Student: The target is an EAL domain-containing protein from Actinomycetes: MTVTTDRATGVADDPRDLVSPETFDKITDFLVTRHRVTRRYAERVFAQTLVFLKAVADNPDIRIVPDISVDPGWHAFIEHTIEYAEFCDPVAGRFLHHVPIMIEDIGSGAVMARTIPALHATGYQVDMEFWETGESCCPPQPCF

The starting binder is an antibody Fv: VH: QVQLQESGPGLVKPSETLSLTCTVSGFSVSKLAWHWVRQAPGKGLEWLGVIRVGDGAVYNTPFTSRLTISVDTSKNQFSLKLSSVTAADTAVYYCARSKHHAFDHWGQGTLVTVSS VL: EIVLTQSPDFQSVTPKEKVTITCRASQSVWIGLHWYQQKPDQSPKLLIKHISLLESGIPSRFSGSGSGTDFTLTINSLEAEDAATYYCQQSYYNMYTFGQGTKLEIK

Structure prediction before any mutation:
């Protein structure tokens, strides 16, 4: 089987396609109820959770961490063990164990320097609002 | 650099609608999350609600029937309307931005007095 | 709803002393616990985010610690300018609640 990347089109894939529509709706409903967020925001959180988990699957030898805004989607997904296993089998060939965010990871330039490229390498749409590092030398403001 | 400034009437009559606007400079209101927090005289801080452009607003439970938060991206502003006010709504009202769920920038606050 | 209970409500302190303020959550807030300082007639100012991360521009005499439900703000060698009310705030489950506040005064 020859693997051909579709990066030449410049169009990133929709992360929602990594699960069934039924699973996507189920997890987003759970996030709305558990985390008191709007439906649209929950959909964005879970979409970025899926990109992250794909990146974890693609990069078994490096440590990458979810942004604190994305981590709730991972917790929600794992709590739905059947749907999570159905995702993990084809995507990773293994169960993707949750790795806790450490305090030193928050706003860490080194960790995000590893994580963000791994996200983009998945070929799925990355919403940088969820992956911006703190007040360091990066968007949304120019560095000086 | 990022600055938030509340504006609106300082005196509101009971049963009327309290209306405030927060003007944001140095940062786009279209990004991150924007909050209203109030503090009754001599009391602690009370979170009212949050808005994210494109995602909508979420309100603290006691306020869901009376509170509307909206955003005007063309003016880089977000606003608060609190209906059916009583003396219990007398407070200093702050607008604030959150980043990673911490309130890293606050307006100066504006006192709103509900009095006949 | 997650309730944050601070202790003490009020403390009269001498300059140069170490001050400890506690915040207890009614259920685990994981790393979603933050501390603010509010001086008289001023807006709150973020001191510490996510338990122990000092905000840029905040003096190193401020520190935070704790986990789960029990958290502490420490001021090592109190200065006169630190007279203020201090609030903890939690953000777990996107519920934004504050403790009732701890007022520090200088003896």

What is the site like?

Tutor: One stretch, R34 to R44, is rich in arginine. Elsewhere lie the acidic D67, E129, E132 and E135, and the hydrophobic I68, I101, I103 and I106. Binder residues always carry VH or VL, unlabelled ones are the target's, and numbering is sequential along each chain. Every structure and binding outcome here is a computed prediction, not a measurement. Each trial alters the template, meaning the best design so far.

Student: How does VL M95P affect the favourability of binding?

Tutor: It is predicted to be about the same, so the template stays. In CDR-L3, methionine rests against R36, while proline only grazes it. Nearby, VL Y92 and VL N94 gain hydrogen bonds to H35 and R36, perhaps offsetting lost packing.

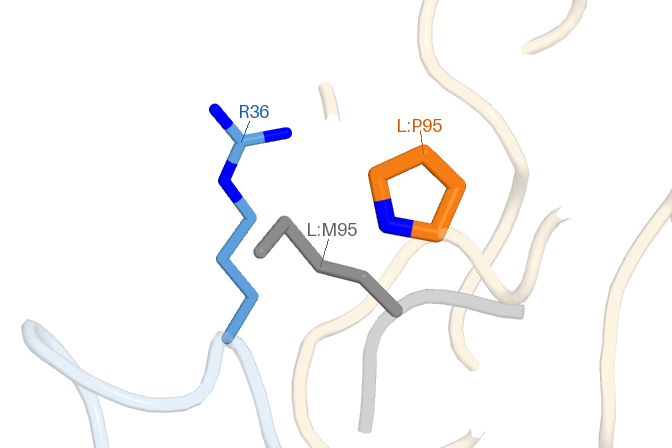
VL M95P beside R36, with the old side chain gray, the new one orange and target residues blue. The close-ups each come from a single predicted structure, whose polar contacts are dashed; a bond that most other predictions lack is treated as absent in the text.

Student: Judge VH D55E: does binding drop?

Tutor: Yes, predicted binding drops sharply, and the change is discarded. This CDR-H2 aspartate forms a salt bridge with R44, lies against Y41 and hydrogen-bonds to T38 through its backbone. Glutamate yields no reliable pose. Since the charge is unchanged, its extra length is the likely problem.

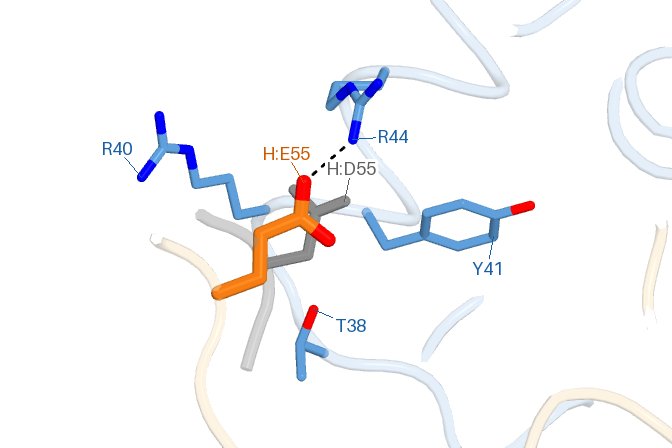
VH D55E with T38, R40, Y41 and R44.

Student: Does VH H100K with VL I31L retain less affinity than the template?

Tutor: No, it is predicted to hold more, and becomes the template. In CDR-H3, histidine's hydrogen bond to D67 gives way to a lysine salt bridge, plus hydrogen bonds to the backbones of F130 and E132. In CDR-L1, leucine keeps isoleucine's contacts with I68 and I106 and adds I101. Both suit their surroundings, so neither can take sole credit.

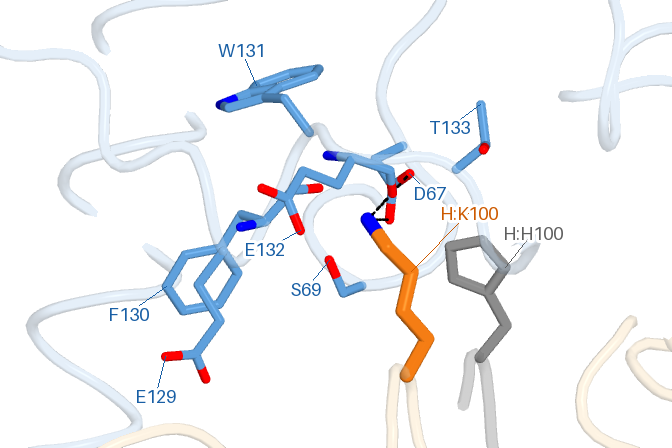
VH H100K among D67, S69 and E129 to T133.

Student: How does VH K100L stack up against the template?

Tutor: Far behind in predicted binding, so lysine stays. No dependable pose emerges. Leucine can neither pair with D67 nor donate side-chain hydrogen bonds, which probably makes it a poor fit for this acidic patch.

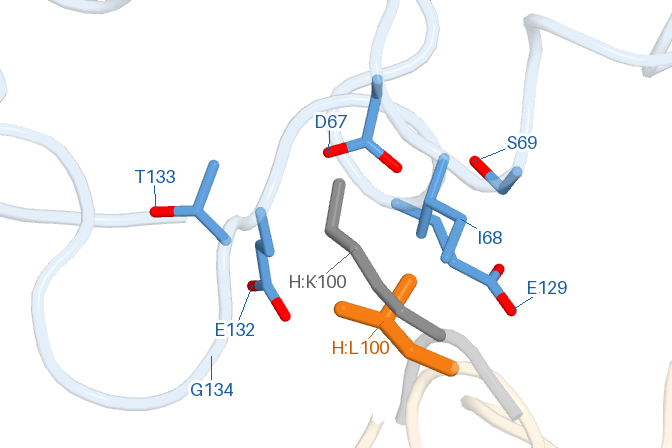
VH K100L near D67, I68, E129 and E132.

Student: Will VL N94L let the binder engage more strongly?

Tutor: No, about as strongly in the prediction, so the template stands. In this template, the CDR-L3 asparagine only brushes H35 and R36, whereas leucine settles against R36 and V37. However, hydrogen bonds from VH G54 to R40 and VH K100 to E132 disappear, possibly cancelling the benefit.

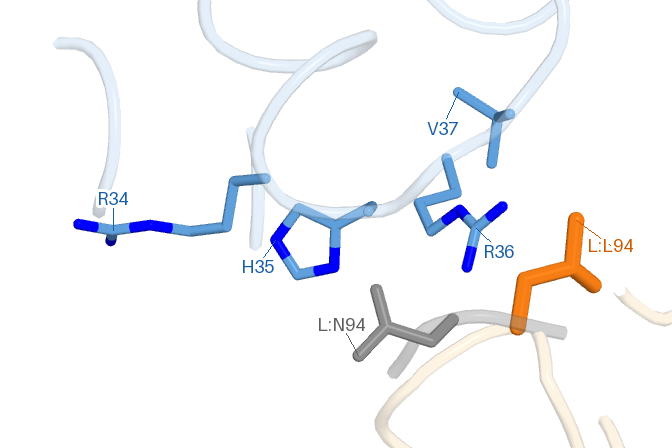
VL N94L beside R34, H35, R36 and V37.

Student: What do VH L32Y, VH R52N and VH D55G together do to the favourability of binding?

Tutor: It is predicted to fall steeply, and none is kept. In the template, VH L32 touches E129, VH R52 leans on Y41 and VH D55 pairs with R44. The variant cannot be placed with confidence, and this trial cannot divide the blame.

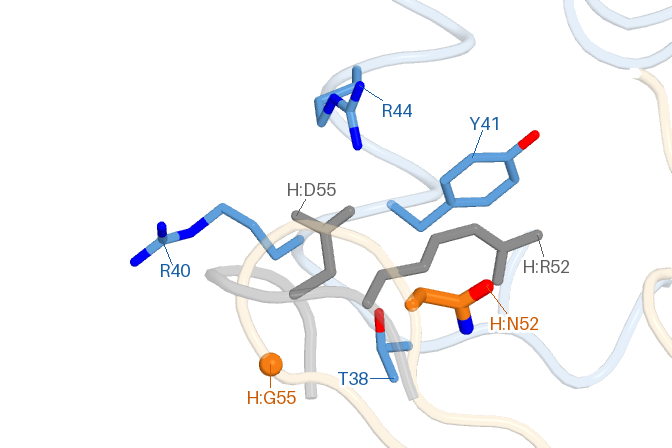
VH D55G and VH R52N laid onto the template's pose, with T38, R40, Y41 and R44.

Student: Judge VH D55G alone: does binding drop?

Tutor: Yes, modelled binding drops a long way, again without a reliable pose, so aspartate stays. Glycine removes the partner for R44 and may loosen the loop. This change could by itself account for the previous result, though that does not clear the other two.

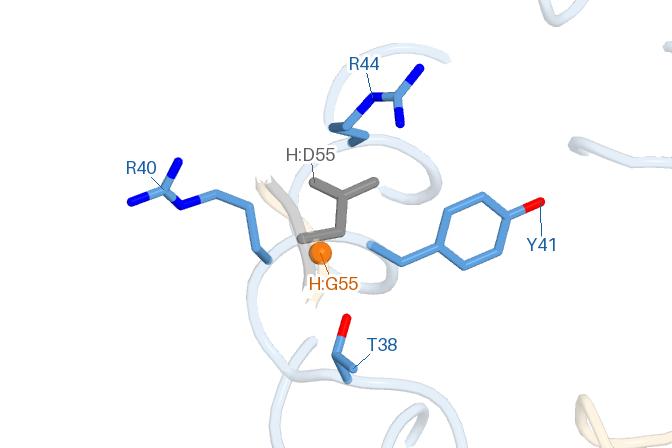
VH D55G laid onto the template's pose, with T38, R40, Y41 and R44.

Student: Does the variant with VH G56N, VL H50I and VL Y93Q retain less affinity?

Tutor: Yes, far less by prediction, so it is set aside. Locally, little looks amiss. VH position 56 still skims T38, VL position 50 still meets I68 and I106, and VL Q93 keeps tyrosine's R34 contact while adding a hydrogen bond there and touching H35. But VH D55 loses its R44 salt bridge and Y41 contact, so the harm may be indirect.

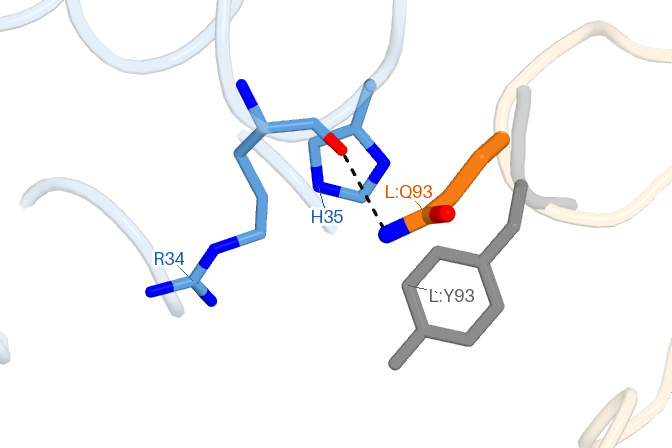
VL Y93Q beside R34 and H35.

Student: Where does VL W30R stand against the template?

Tutor: Ahead on predicted binding, and it is carried forward. The CDR-L1 tryptophan hardly reaches H75, while arginine lies against it and forms a hydrogen bond. A flexible polar side chain seems to suit this spot. Gains elsewhere may contribute, as VH R97 pairs with E135 and VH H101 bonds to S69.

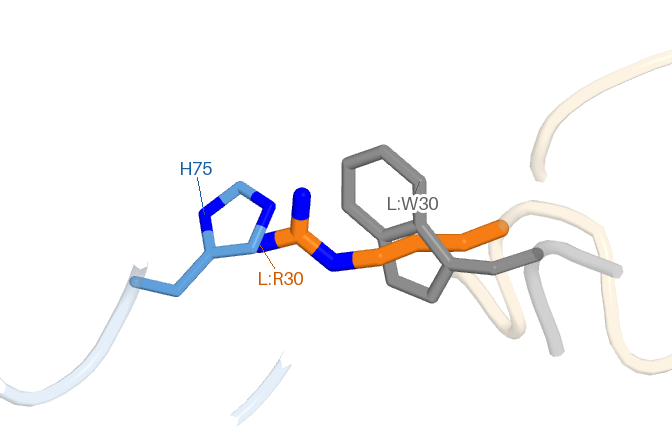
VL W30R beside H75.

Student: Will VH D55S with VL L53I make the binder engage more strongly?

Tutor: No, much less strongly in the prediction, and neither is kept. Serine preserves the T38 and Y41 contacts but offers R44 only a neutral hydrogen bond. In CDR-L2, isoleucine keeps leucine's contacts with I103 and I106 and adds G107. The lost salt bridge is the likelier cause, though it is not isolated.

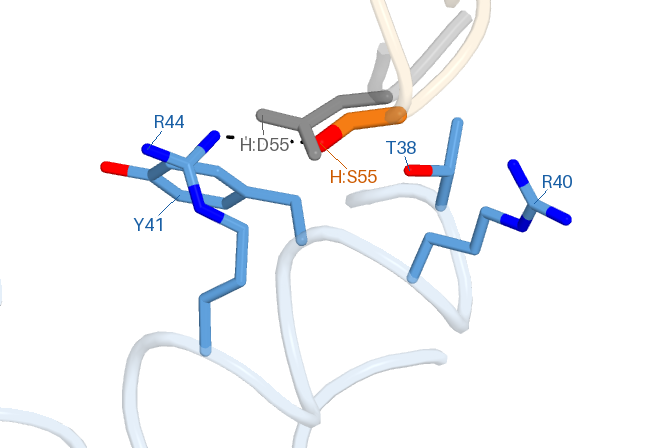
VH D55S with T38, R40, Y41 and R44.

Student: How is the favourability of binding affected by VL I51R with VL N94L?

Tutor: Computed favourability goes far down, so the template stays. VL I51 sits against I103, a contact that arginine nearly abandons. VL L94 keeps asparagine's V37 contact and rests on R36. Since VL N94L was neutral on an earlier template, suspicion falls on placing a charge beside the hydrophobic patch.

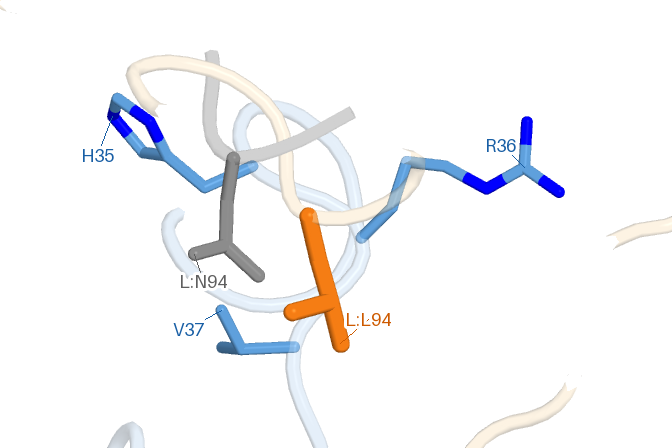
VL N94L with H35, R36 and V37.

Student: Judge VH G54Y, VH D55G and VL L31N together: does binding drop?

Tutor: Yes, it is predicted to drop heavily, and all are discarded. There is no trustworthy pose to inspect. The changes add bulk near R40, remove the R44 salt bridge and put a polar group where leucine meets I68, I101 and I103. VH D55G is already damaging alone, so the other two remain unjudged.

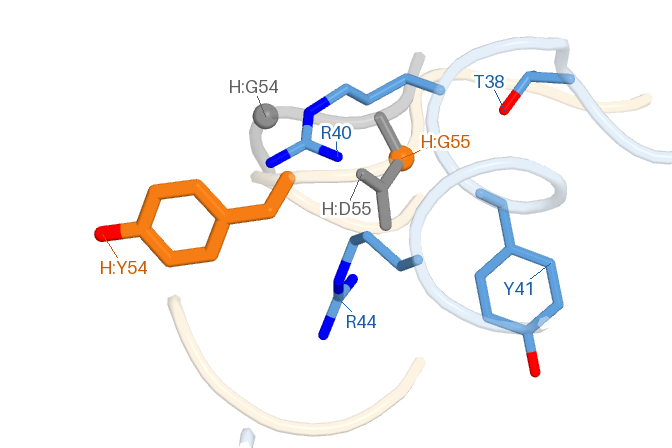
VH D55G and VH G54Y laid onto the template's pose, with T38, R40, Y41 and R44.

Student: Does VL Y92S retain less affinity than the template?

Tutor: Yes, it is expected to retain less, so tyrosine stays. This CDR-L3 residue lies against H35 and hydrogen-bonds to it through its own backbone. Serine makes no lasting contact, and VL N94 loses its bond to R36, suggesting that the ring helps seat the loop.

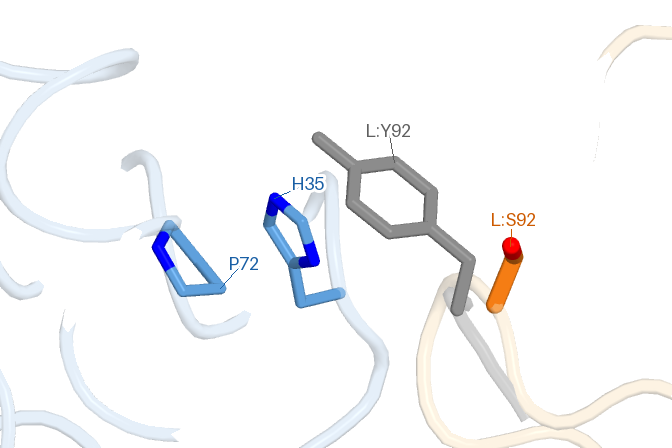
VL Y92S with H35 and P72.

Student: How does the combination of VL S52A, VL N94L and VL M95P stack up?

Tutor: Ahead in predicted binding, making it the template. Alanine rests on I103, which serine only grazes. Leucine trades asparagine's hydrogen bond to R36 for a backbone bond with H35 and nestles against R36 and V37, while proline keeps methionine's R36 contact. Both CDR-L3 changes were neutral singly on earlier templates. They may cooperate, or the alanine may supply the gain.

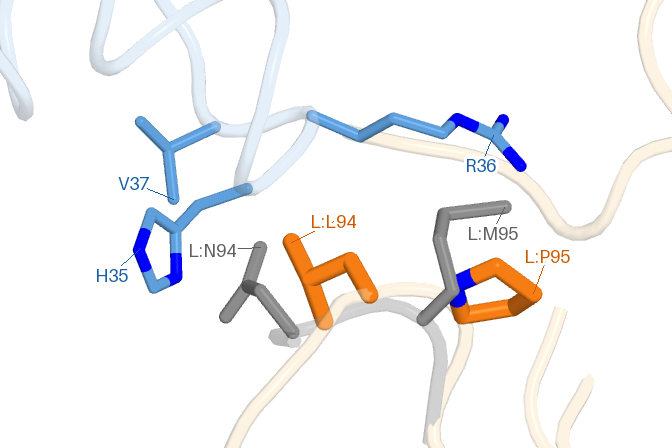
VL N94L and VL M95P with H35, R36 and V37.

Student: Will VH F27A let the binder engage more strongly?

Tutor: No, modelled binding is about as strong, and the template is unchanged. The CDR-H1 phenylalanine scarcely meets E135 and alanine makes no steady contact, so the ring appears to add little to the interface.

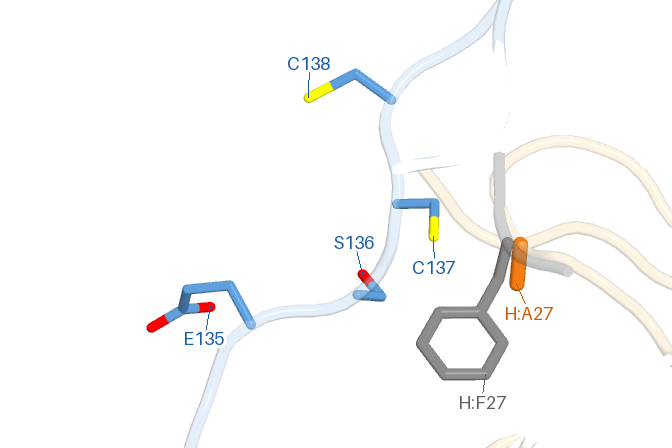
VH F27A near E135, S136, C137 and C138.

Student: What does VH R97L do to the favourability of binding?

Tutor: It is essentially unaffected in the prediction, and arginine stays. Leucine gives up the CDR-H3 salt bridge with E135 and makes no replacement contact. The contacts do not explain why this costs so little.

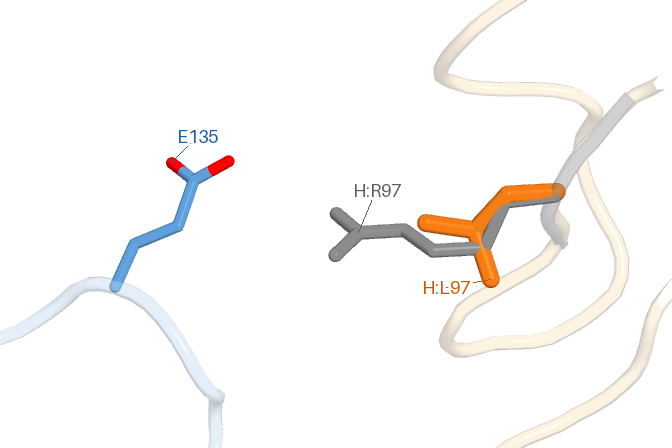
VH R97L near E135.

Student: Which design comes out best overall?

Tutor: The one carrying VH H100K, VL W30R, VL I31L, VL S52A, VL N94L and VL M95P. It has a confidently modelled interface and is predicted to bind far better than the start: VH: QVQLQESGPGLVKPSETLSLTCTVSGFSVSKLAWHWVRQAPGKGLEWLGVIRVGDGAVYNTPFTSRLTISVDTSKNQFSLKLSSVTAADTAVYYCARSKKHAFDHWGQGTLVTVSS VL: EIVLTQSPDFQSVTPKEKVTITCRASQSVRLGLHWYQQKPDQSPKLLIKHIALLESGIPSRFSGSGSGTDFTLTINSLEAEDAATYYCQQSYYLPYTFGQGTKLEIK

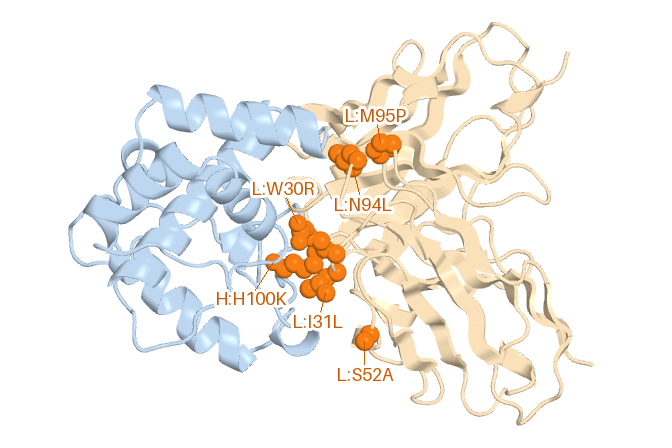
The final complex, with the target pale blue, the binder pale orange and side chains that differ from the start as orange spheres.

Student: So what does this target want from a binder?

Tutor: The predictions favor two charged anchors: a short acidic side chain, VH D55, facing R44, and a long basic one, VH K100, reaching D67. They also favor hydrophobic residues at VL positions 31 and 51 to 53 over the target's isoleucines, although that evidence comes from combined changes. Arginine suits VL position 30 beside H75, and CDR-L3 does best with VL Y92 against H35 and VL L94 and VL P95 along R36.

They argue against lengthening or removing the side chain of VH D55, putting leucine at VH position 100, shrinking VL Y92 to serine and, less certainly, charging VL position 51. VH F27 and VH R97 look replaceable, so a salt bridge in a model is not necessarily an anchor.